# Mutating a minibinder against a PIN domain protein

The target is a predicted nucleic acid-binding protein with a PIN domain, from Selenomonadales: MKIIDANVILRYLTNDVPDQAKRVEKLLEKVEAGDEDVFLPDIILADIIWILEGYYKQPRERIRDWITTLLSLRGLKFSDKNIALDALDIYVDKGIDWSDAFTASQMINRGIAEIYSFDKHFDRIANITRVEPLGDQA

The starting design is a 78-residue minibinder: MSRRERYFERFVRIAENLGGSVLTDDQLLRLFEAFYNGDAAAFERLYESTEDPEARRVLRRVYRAATYLAARGAFDNQ

Folding the sequences together gives this model.
Amino acid sequence: MKIIDANVILRYLTNDVPDQAKRVEKLLEKVEAGDEDVFLPDIILADIIWILEGYYKQPRERIRDWITTLLSLRGLKFSDKNIALDALDIYVDKGIDWSDAFTASQMINRGIAEIYSFDKHFDRIANITRVEPLGDQA
Amino acid sequence: MSRRERYFERFVRIAENLGGSVLTDDQLLRLFEAFYNGDAAAFERLYESTEDPEARRVLRRVYRAATYLAARGAFDNQ
């Protein structure tokens, strides 16, 4: 099993360097067939999404479709694909950045209802209660 | 093996990896037909007629992933 870095995935998704993208396509054919196993770390997925949105200017729905496709590959391993798939829906539907969407998905899947946060974006998510620290008022 | 049969086998694999077990056989077959024929209207009708939120999410995920992979030539290899 090998780690797969953000730039390899980005070559495939964006096809911006066609020769390298073609080589990654061949790797991902093996990954899809289950003949090669690669691990995608959580922090690398976050980097990929940030780069696709900020540098490549991709709309969030396209990012969701692209990452969903990666997660569909049998040989691509990830910490919890269901958490990531649900986080992609939050990211698109609620317009919340990836780190907050992934956190919200983890909370929902683990049955954690409350988060200390000053970020009102969490108020957009059903089943999550945002709590501000009380400071001296406690 | 026919082109349709090769496409179906890969499509089923994609579905299995994205939580396709929540789909009925009828839903999976209708989804494949929409994908295979490039019939976005058939997909939309299936999606809109499906009440179970989990099944709806899986239908969209599978349809979009298969469509992207097909556009990249993944279904035409062998």
């Amino acid at each position: 099993m090998k780690i797969i870095d953000a730039n390899v995935i980005l070559r495939y998704l964006t096809n911006d360097v066609p020769d390298q993208a073609k080589r990654v396509e061949k790797l991902l054919e093996k990954v899809e067939a289950g003949d090669e196993d690669v691990f995608l770390p959580d922090i690398i997925l976050a980097d990929i999404i940030w780069i696709l949105e900020g540098y490549y200017k991709q709309p969030r729905e396209r990012i969701r479709d692209w990452i969903t496709t990666l997660l569909s590959l049998r040989g691509l391993k990830f910490s919890d694909k269901n958490i990531a798939l649900d986080a992609l829906d939050i990211y698109v539907d609620k317009g919340i950045d990836w780190s907050d969407a992934f956190t919200a998905s983890q909370m929902i899947n683990r049955g954690i209802a409350e988060i200390y946060s000053f970020d009102k974006h969490f108020d957009r998510i059903a089943n999550i209660t945002r709590v501000e620290p009380l400071g001296d008022q406690a | 093996m026919s082109r349709r049969e090769r496409y179906f086998e890969r499509f089923v694999r994609i579905a299995e990896n994205l939580g396709g077990s929540v789909l009925t056989d009828d839903q999976l077959l209708r989804l494949f037909e929409a994908f295979y024929n490039g019939d976005a209207a058939a997909f939309e009708r299936l999606y809109e007629s499906t009440e179970d939120p989990e099944a709806r999410r899986v239908l969209r995920r599978v349809y979009r992933a298969a469509t992207y992979l097909a556009a990249r030539g993944a279904f035409d290899n062998q």

The target site is mostly helical. It combines an uncharged patch, including Tyr12, Trp66, Thr68, Thr69, Ser72 and Leu85, with the acidic residues Glu25, Glu29, Glu32, Asp65, Asp86 and Asp89. The binder meets it with helices 1 and 4. All structures and binding effects described here are computed, and none is measured.

Each trial mutates the parent sequence, meaning the best design so far, which changes only when a variant ranks higher.

## The binder's arginines and their neighbors

What happens with glutamine in place of the binder's Arg10, lysine in place of Arg13, histidine in place of Arg64 and valine in place of Arg72?

Predicted affinity falls sharply, and no reliable complex emerges. In the parent sequence, Arg13, Arg64 and Arg72 form salt bridges with target Glu32, Asp65 and Glu25, respectively. Shedding so much positive charge probably suits this acidic site poorly.

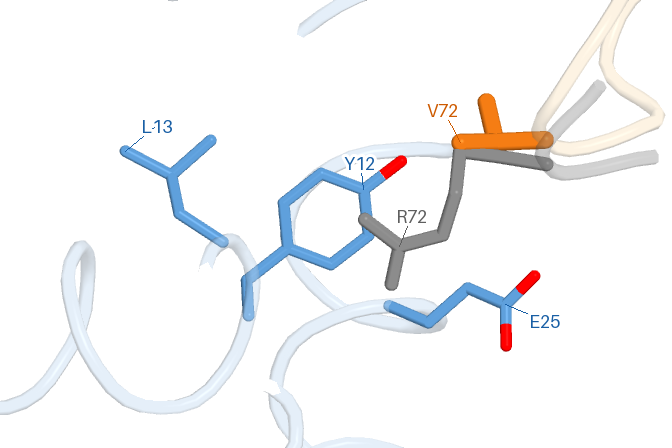
Valine (orange) in place of binder Arg72 (gray), with target Tyr12, Leu13 and Glu25 (blue). Here and below, any dashes link polar atoms that lie close in one sampled model; a bond that most other predictions lack is treated as absent in the text.

How does helix 4 respond to isoleucine in place of Arg57, histidine in place of Arg64 and tyrosine in place of Ala65?

The variant ranks far lower and cannot be placed with confidence. Histidine is mostly neutral, a weak substitute in a salt bridge to target Asp65. Binder Ala65 lies against target Thr69, where a tyrosine ring may not fit.

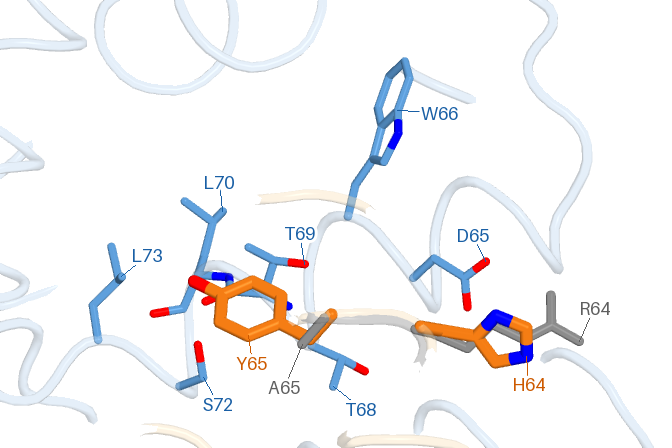
Tyrosine in place of Ala65 and histidine in place of Arg64, overlaid on the parent pose, with target Asp65, Trp66, Thr69 and Ser72.

What about leucine in place of Ile14 and alanine in place of Arg72?

The pair is computed to be strongly unfavorable, leaving the binding mode uncertain. Ile14 only grazes target Ser72, whereas binder Arg72 hydrogen-bonds to the backbone of target Tyr12. Alanine cannot supply that bond, making it the likelier cause.

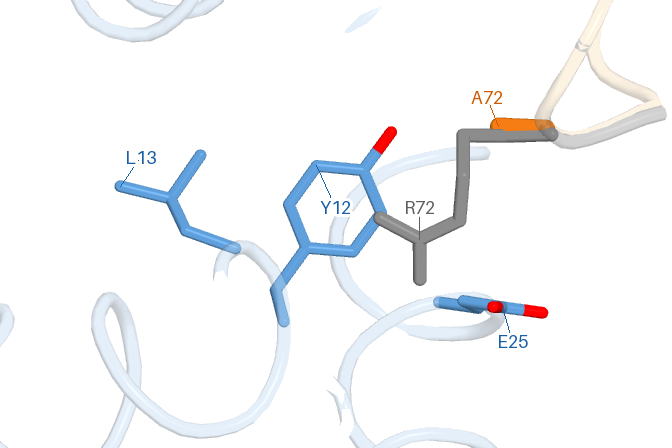
Alanine in place of Arg72, overlaid on the parent pose, with target Tyr12, Leu13 and Glu25.

What does lysine in place of both Leu18 and Arg72 do?

Predicted affinity is much lower, with no dependable pose. Leu18, on helix 1, nestles against target Thr68, Ser72 and Leu85. Burying a charge there plausibly costs more than exchanging one long cation for another at binder position 72.

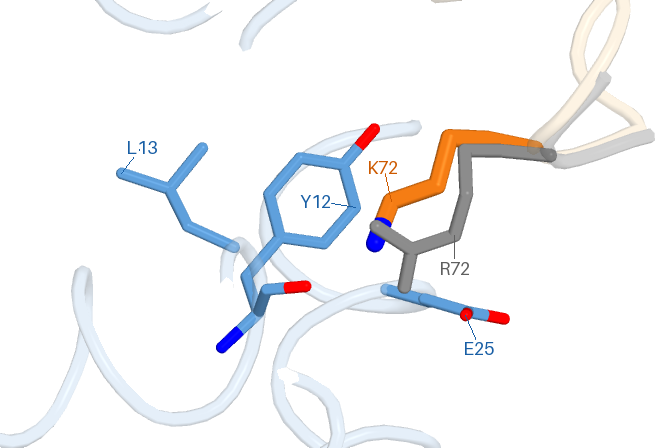
Lysine in place of Arg72, overlaid on the parent pose, with target Tyr12, Leu13 and Glu25.

How do asparagine in place of Arg61 and alanine in place of Arg64 fare?

The design ranks far lower, and its position on the target is unresolved. Arg61 lies along target Thr68 and Leu85, hydrogen-bonds to the Leu85 backbone and pairs with Asp86 and Asp89. Short, neutral asparagine is unlikely to manage all this, and alanine gives up the salt bridge to target Asp65.

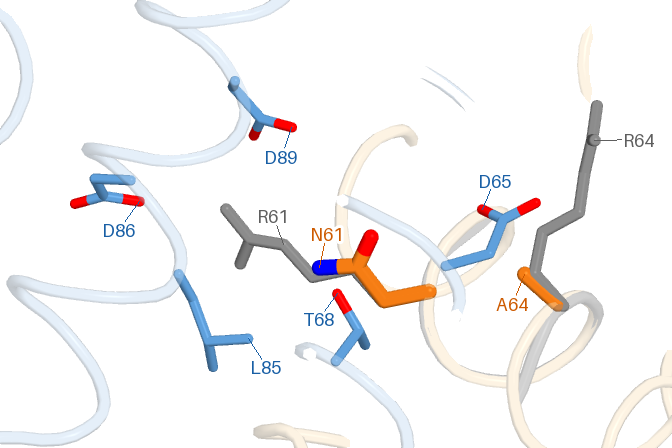
Asparagine in place of Arg61 and alanine in place of Arg64, overlaid on the parent pose, with target Asp65, Leu85, Asp86 and Asp89.

## Helix 4 and the surrounding contacts

What follows from lysine in place of Arg13, arginine in place of Ile14, valine in place of Leu18 and threonine in place of Tyr68?

Predicted affinity falls steeply, and no clear docking remains. Valine may fall short of target Leu85, while threonine offers less surface than tyrosine to target Tyr12, Trp66 and Thr69. The four effects cannot be separated.

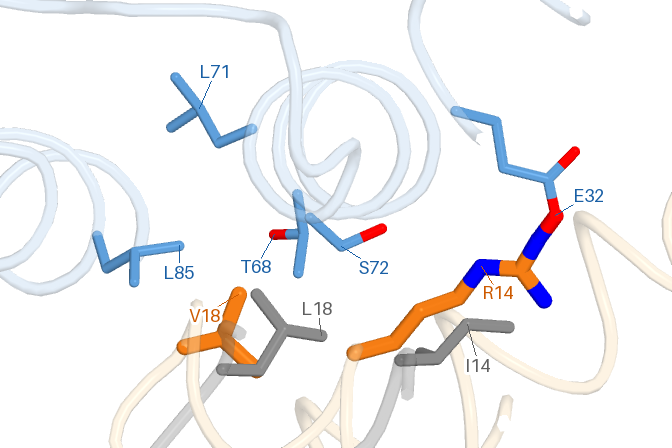
Valine in place of Leu18 and arginine in place of Ile14, with target Glu32, Thr68, Ser72 and Leu85.

What does isoleucine in place of Tyr68 do?

Predicted affinity rises, and this becomes the parent sequence. Isoleucine keeps the contact with target Thr69 and trades Tyr12 and Trp66 for Asp65. Binder Arg72 loses its salt bridge to target Glu25 but gains a hydrogen bond to the backbone of target Leu13, and binder Asn77 settles against target Glu29. A compact hydrophobic side chain may let the helix seat better, although binder Arg13 now approaches the like charge of target Arg74.

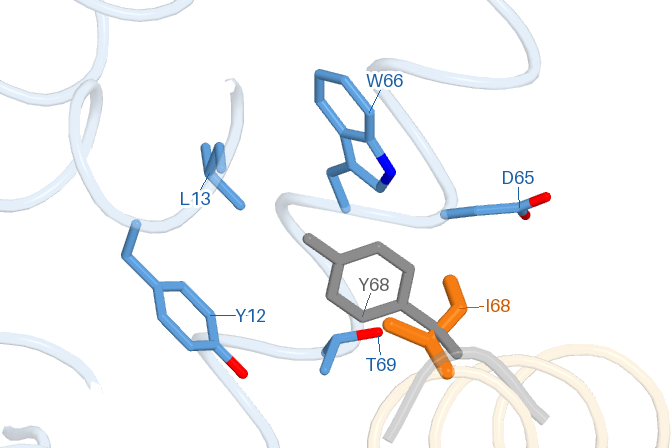
Isoleucine in place of Tyr68, with target Tyr12, Leu13, Asp65, Trp66 and Thr69.

What comes of threonine in place of Ser2 and alanine in place of Arg64?

The combination is computed to be highly unfavorable, without a trustworthy pose. Ser2 sits in a loop with no lasting target contact. That suggests this particular sequence leans on the salt bridge from binder Arg64 to target Asp65, though neither mutation is tested alone.

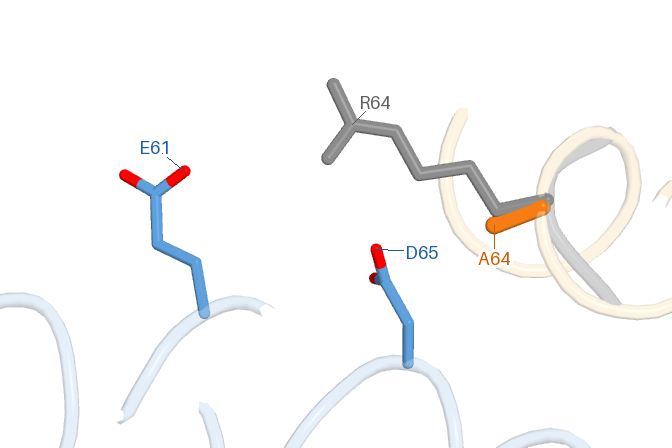
Alanine in place of binder Arg64, overlaid on the parent pose, with target Glu61 and Asp65.

How does aspartate in place of Arg61 compare?

It ranks far lower, and the binder has no well-defined placement. This lone mutation shows that the position matters: aspartate lacks arginine's reach to the target's Leu85 backbone and would presumably repel target Asp86 and Asp89.

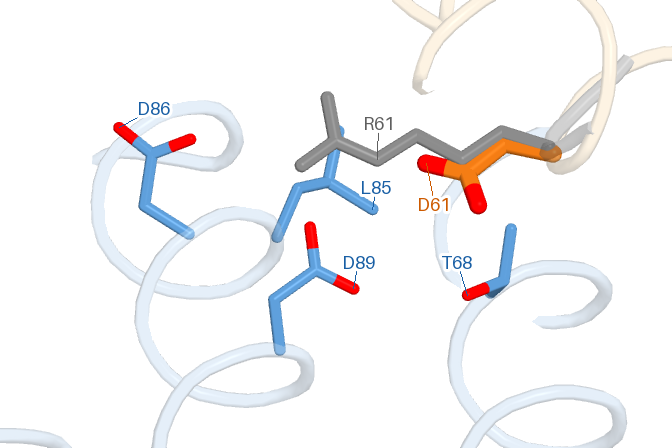
Aspartate in place of Arg61, with target Thr68, Leu85, Asp86 and Asp89.

## The C-terminal loop and the acidic rim

What is the effect of proline in place of Ala74?

Predicted affinity is essentially unchanged, so alanine stays. The proline, in the binder's C-terminal loop, brushes target Glu25 and Glu29, and binder Arg72 gains packing against target Leu13. Binder Asn77, however, loses its hydrogen bond and packing with target Glu29, so gains and losses may cancel.

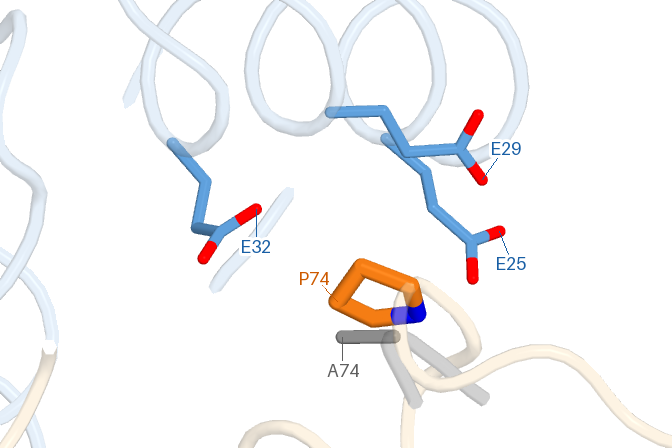
Proline in place of Ala74, with target Glu25, Glu29 and Glu32.

What about isoleucine in place of Glu9, valine in place of both Ile14 and Ile68, and aspartate in place of Asn77?

Predicted affinity is far lower. Binder Asp77 has no steady contact with target Glu29, perhaps through charge repulsion, and binder Leu69 parts from target Leu73. Val68 still meets target Thr69 and exchanges Asp65 for Trp66, while contacts at binder positions 9 and 14 are unaltered.

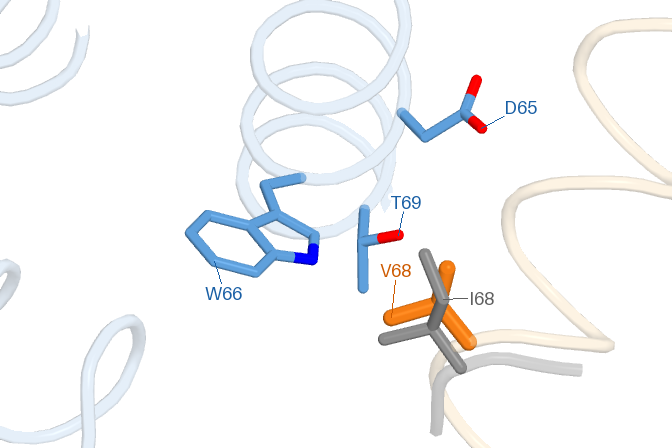
Valine in place of Ile68, with target Asp65, Trp66 and Thr69.

How does the binder fare with lysine in place of Arg10, tryptophan in place of Tyr63, alanine in place of Arg64 and methionine in place of Asn77?

It ranks higher, and all four mutations carry forward. Lys10 forms a salt bridge with target Glu32, where Arg10 had no stable contact. Met77 rests on target Glu29, and Trp63 stays off the interface. Ala64 touches target Asp65 without the former salt bridge, so that pairing is dispensable here, possibly because the other mutations compensate.

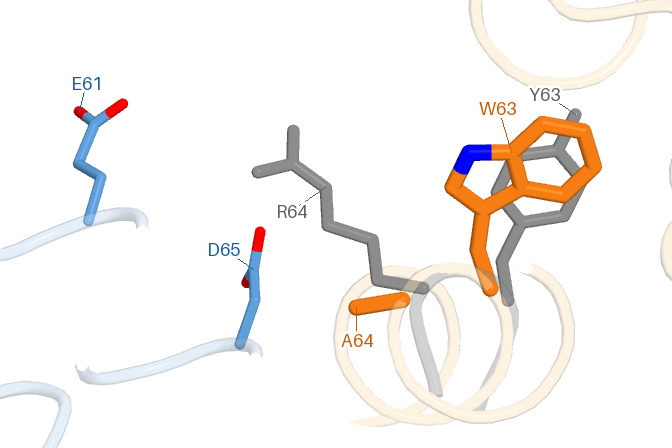
Alanine in place of binder Arg64 and tryptophan in place of Tyr63, with target Glu61 and Asp65.

What do phenylalanine in place of Leu28 and serine in place of Ala74 do?

The pair is computed to be favorable and joins the parent sequence. Serine's hydroxyl can donate to a carboxylate, and it makes a new hydrogen bond to target Glu29. That may explain the gain, though Phe28, off the interface on helix 2, could act through the fold.

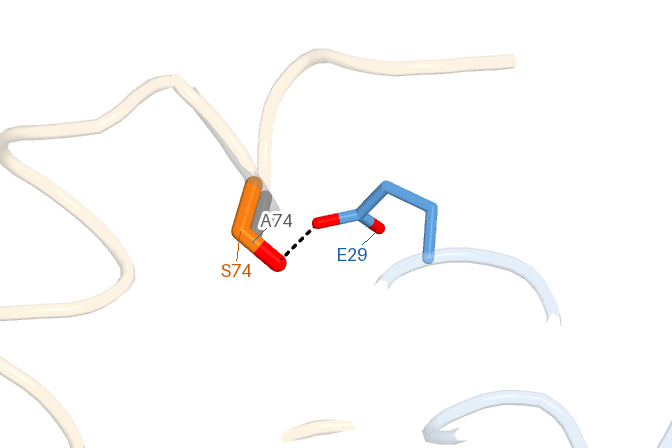
Serine in place of Ala74, with target Glu29.

## The face formed by helices 1 and 4

What happens with glutamine in place of Asn17, aspartate in place of Arg61 and serine in place of Met77?

Predicted affinity falls a long way, and the complex is poorly defined. Asp61, already damaging alone, could account for this. Disturbing Asn17 against target Ser72 and Arg74, or Met77 against target Glu29, may add to the cost.

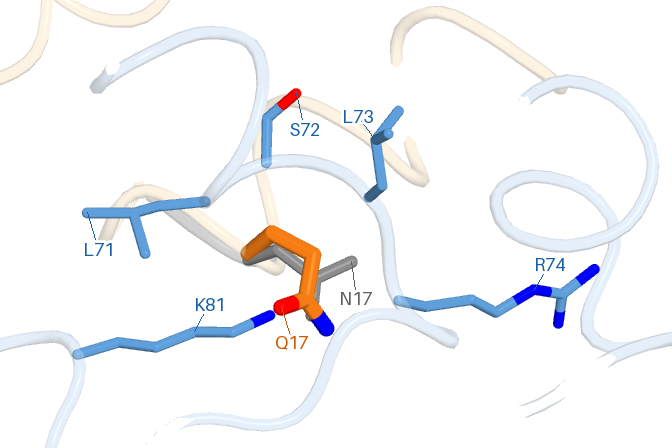
Glutamine in place of Asn17, overlaid on the parent pose, with target Leu71, Ser72, Leu73 and Arg74.

And with valine in place of Ile14, tyrosine in place of Ala65 and lysine in place of Leu69?

The variant ranks much lower, with no convincing pose. Tyrosine may again crowd target Thr69, and lysine brings a charge to where leucine made nonpolar contact with target Thr69 and Leu73. Either could disrupt the patch.

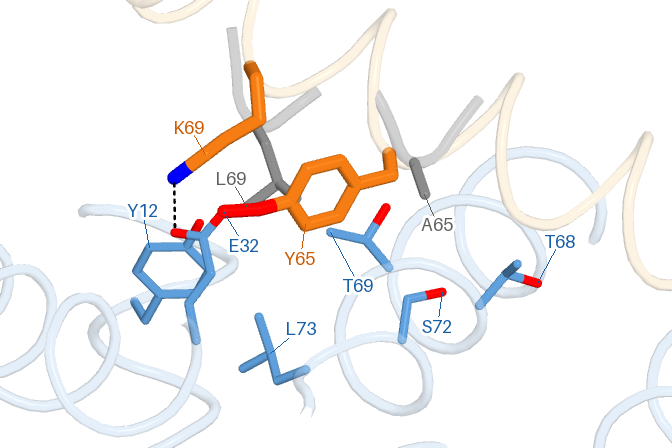
Tyrosine in place of Ala65 and lysine in place of Leu69, with target Tyr12, Thr69, Ser72 and Leu73.

What results from tyrosine in place of Phe43, valine in place of Ile68 and lysine in place of Arg72?

Predicted affinity is higher, and all three are kept. Val68 retains target Thr69 and switches from Asp65 to Trp66, arguably a better partner for a nonpolar group. Lys72 preserves the hydrogen bonds to the backbone of target Tyr12 and Leu13, and Tyr43, on helix 3, makes no persistent target contact. No single mutation can be credited, but the earlier losses involving Val68 or Lys72 probably stem from their companion mutations.

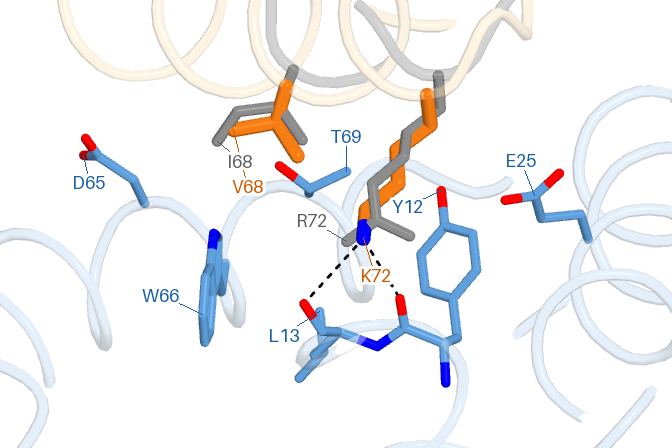
Lysine in place of Arg72 and valine in place of Ile68, with target Tyr12, Leu13, Trp66 and Thr69.

How do leucine in place of Arg13, methionine in place of Ile14 and proline in place of Ala64 compare?

Together they are computed to be very unfavorable. Met14 and Asn17 gain contacts with target Ser72, but the salt bridges from Arg13 to target Glu32 and from Lys10 to target Glu29 disappear, as does packing against target Leu73 and Arg74. Proline still touches target Asp65 but may distort helix 4.

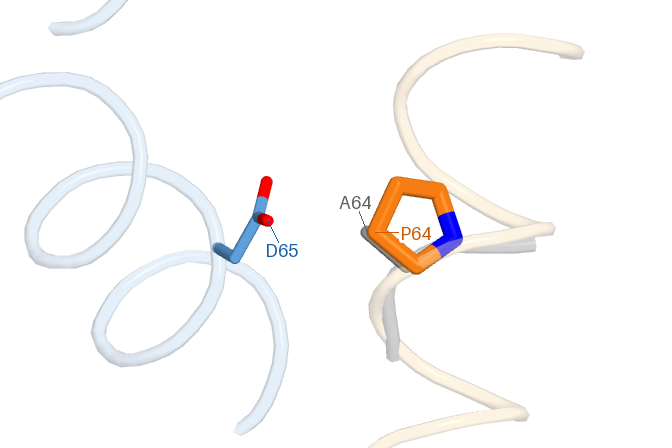
Proline in place of Ala64, with target Asp65.

What about glutamate in place of Arg57, leucine in place of Arg61 and asparagine in place of Lys72?

Predicted affinity is much lower, and the binding mode is unclear. Leucine cannot pair with target Asp86 and Asp89, and Glu57 adds negative charge nearby. Asparagine is probably too short to reach the backbone of target Tyr12 and Leu13.

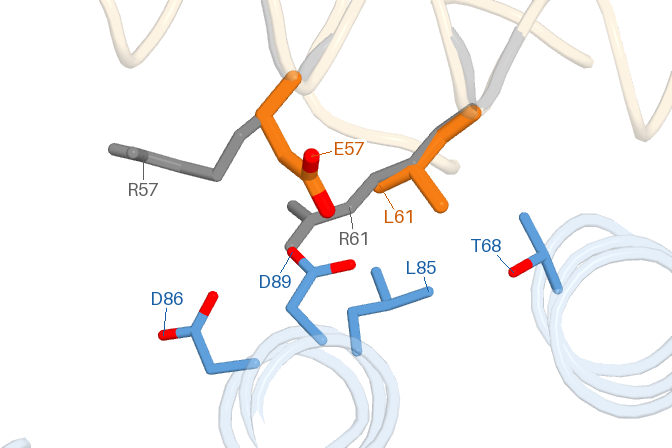
Leucine in place of Arg61 and glutamate in place of Arg57, overlaid on the parent pose, with target Thr68, Leu85, Asp86 and Asp89.

What comes of lysine in place of both Arg13 and Arg61, with glutamate in place of Ala65?

The design ranks far lower and finds no reliable placement. Lysine keeps the charge but may not match Arg61's branched hydrogen bonding to target Leu85, Asp86 and Asp89. Glutamate pressed against target Thr69 is an equally plausible cause.

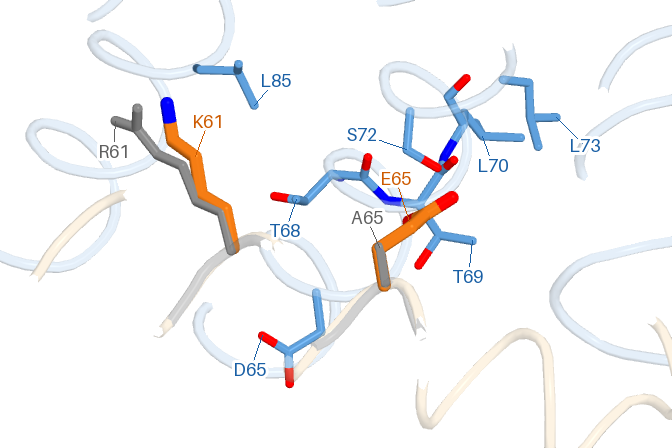
Lysine in place of Arg61 and glutamate in place of Ala65, overlaid on the parent pose, with target Asp65, Thr68, Thr69 and Leu85.

## The whole interface

The best design is the one that introduces Tyr43, Val68 and Lys72, while inheriting Lys10, Phe28, Trp63, Ala64, Ser74 and Met77. Its predicted affinity is far higher than the starting design's, and its interface is modelled with confidence.

Its sequence is: MSRRERYFEKFVRIAENLGGSVLTDDQFLRLFEAFYNGDAAAYERLYESTEDPEARRVLRRVWAAATVLAAKGSFDMQ

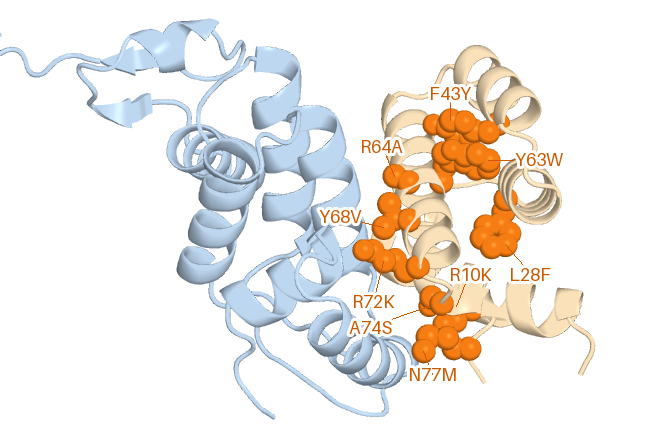
The final complex, with the target pale blue, the binder pale orange and side chains that differ from the start as orange spheres.

The predictions favor a binder that faces the target's acids with positive charges and hydrogen-bond donors. The clearest case is Arg61, which engages target Asp86, Asp89 and the Leu85 backbone, with Arg60 also pairing with Asp89. Binder Lys10, Arg13 and Ser74 serve the target's Glu29 and Glu32 region, where Met77 adds packing. Binder position 72 suits a long cation, lysine or arginine, that reaches the backbone of target Tyr12 and Leu13.

Against the uncharged patch, the predictions favor aliphatic binder residues: leucine at 18 and 69, alanine at 65, and valine or isoleucine at 68. They argue against an acid at 61 and, less certainly because these mutations come in groups, against bulk or charge at 65, lysine at 18 or 69, proline at 64, short side chains at 72, and acids at 57 or 77.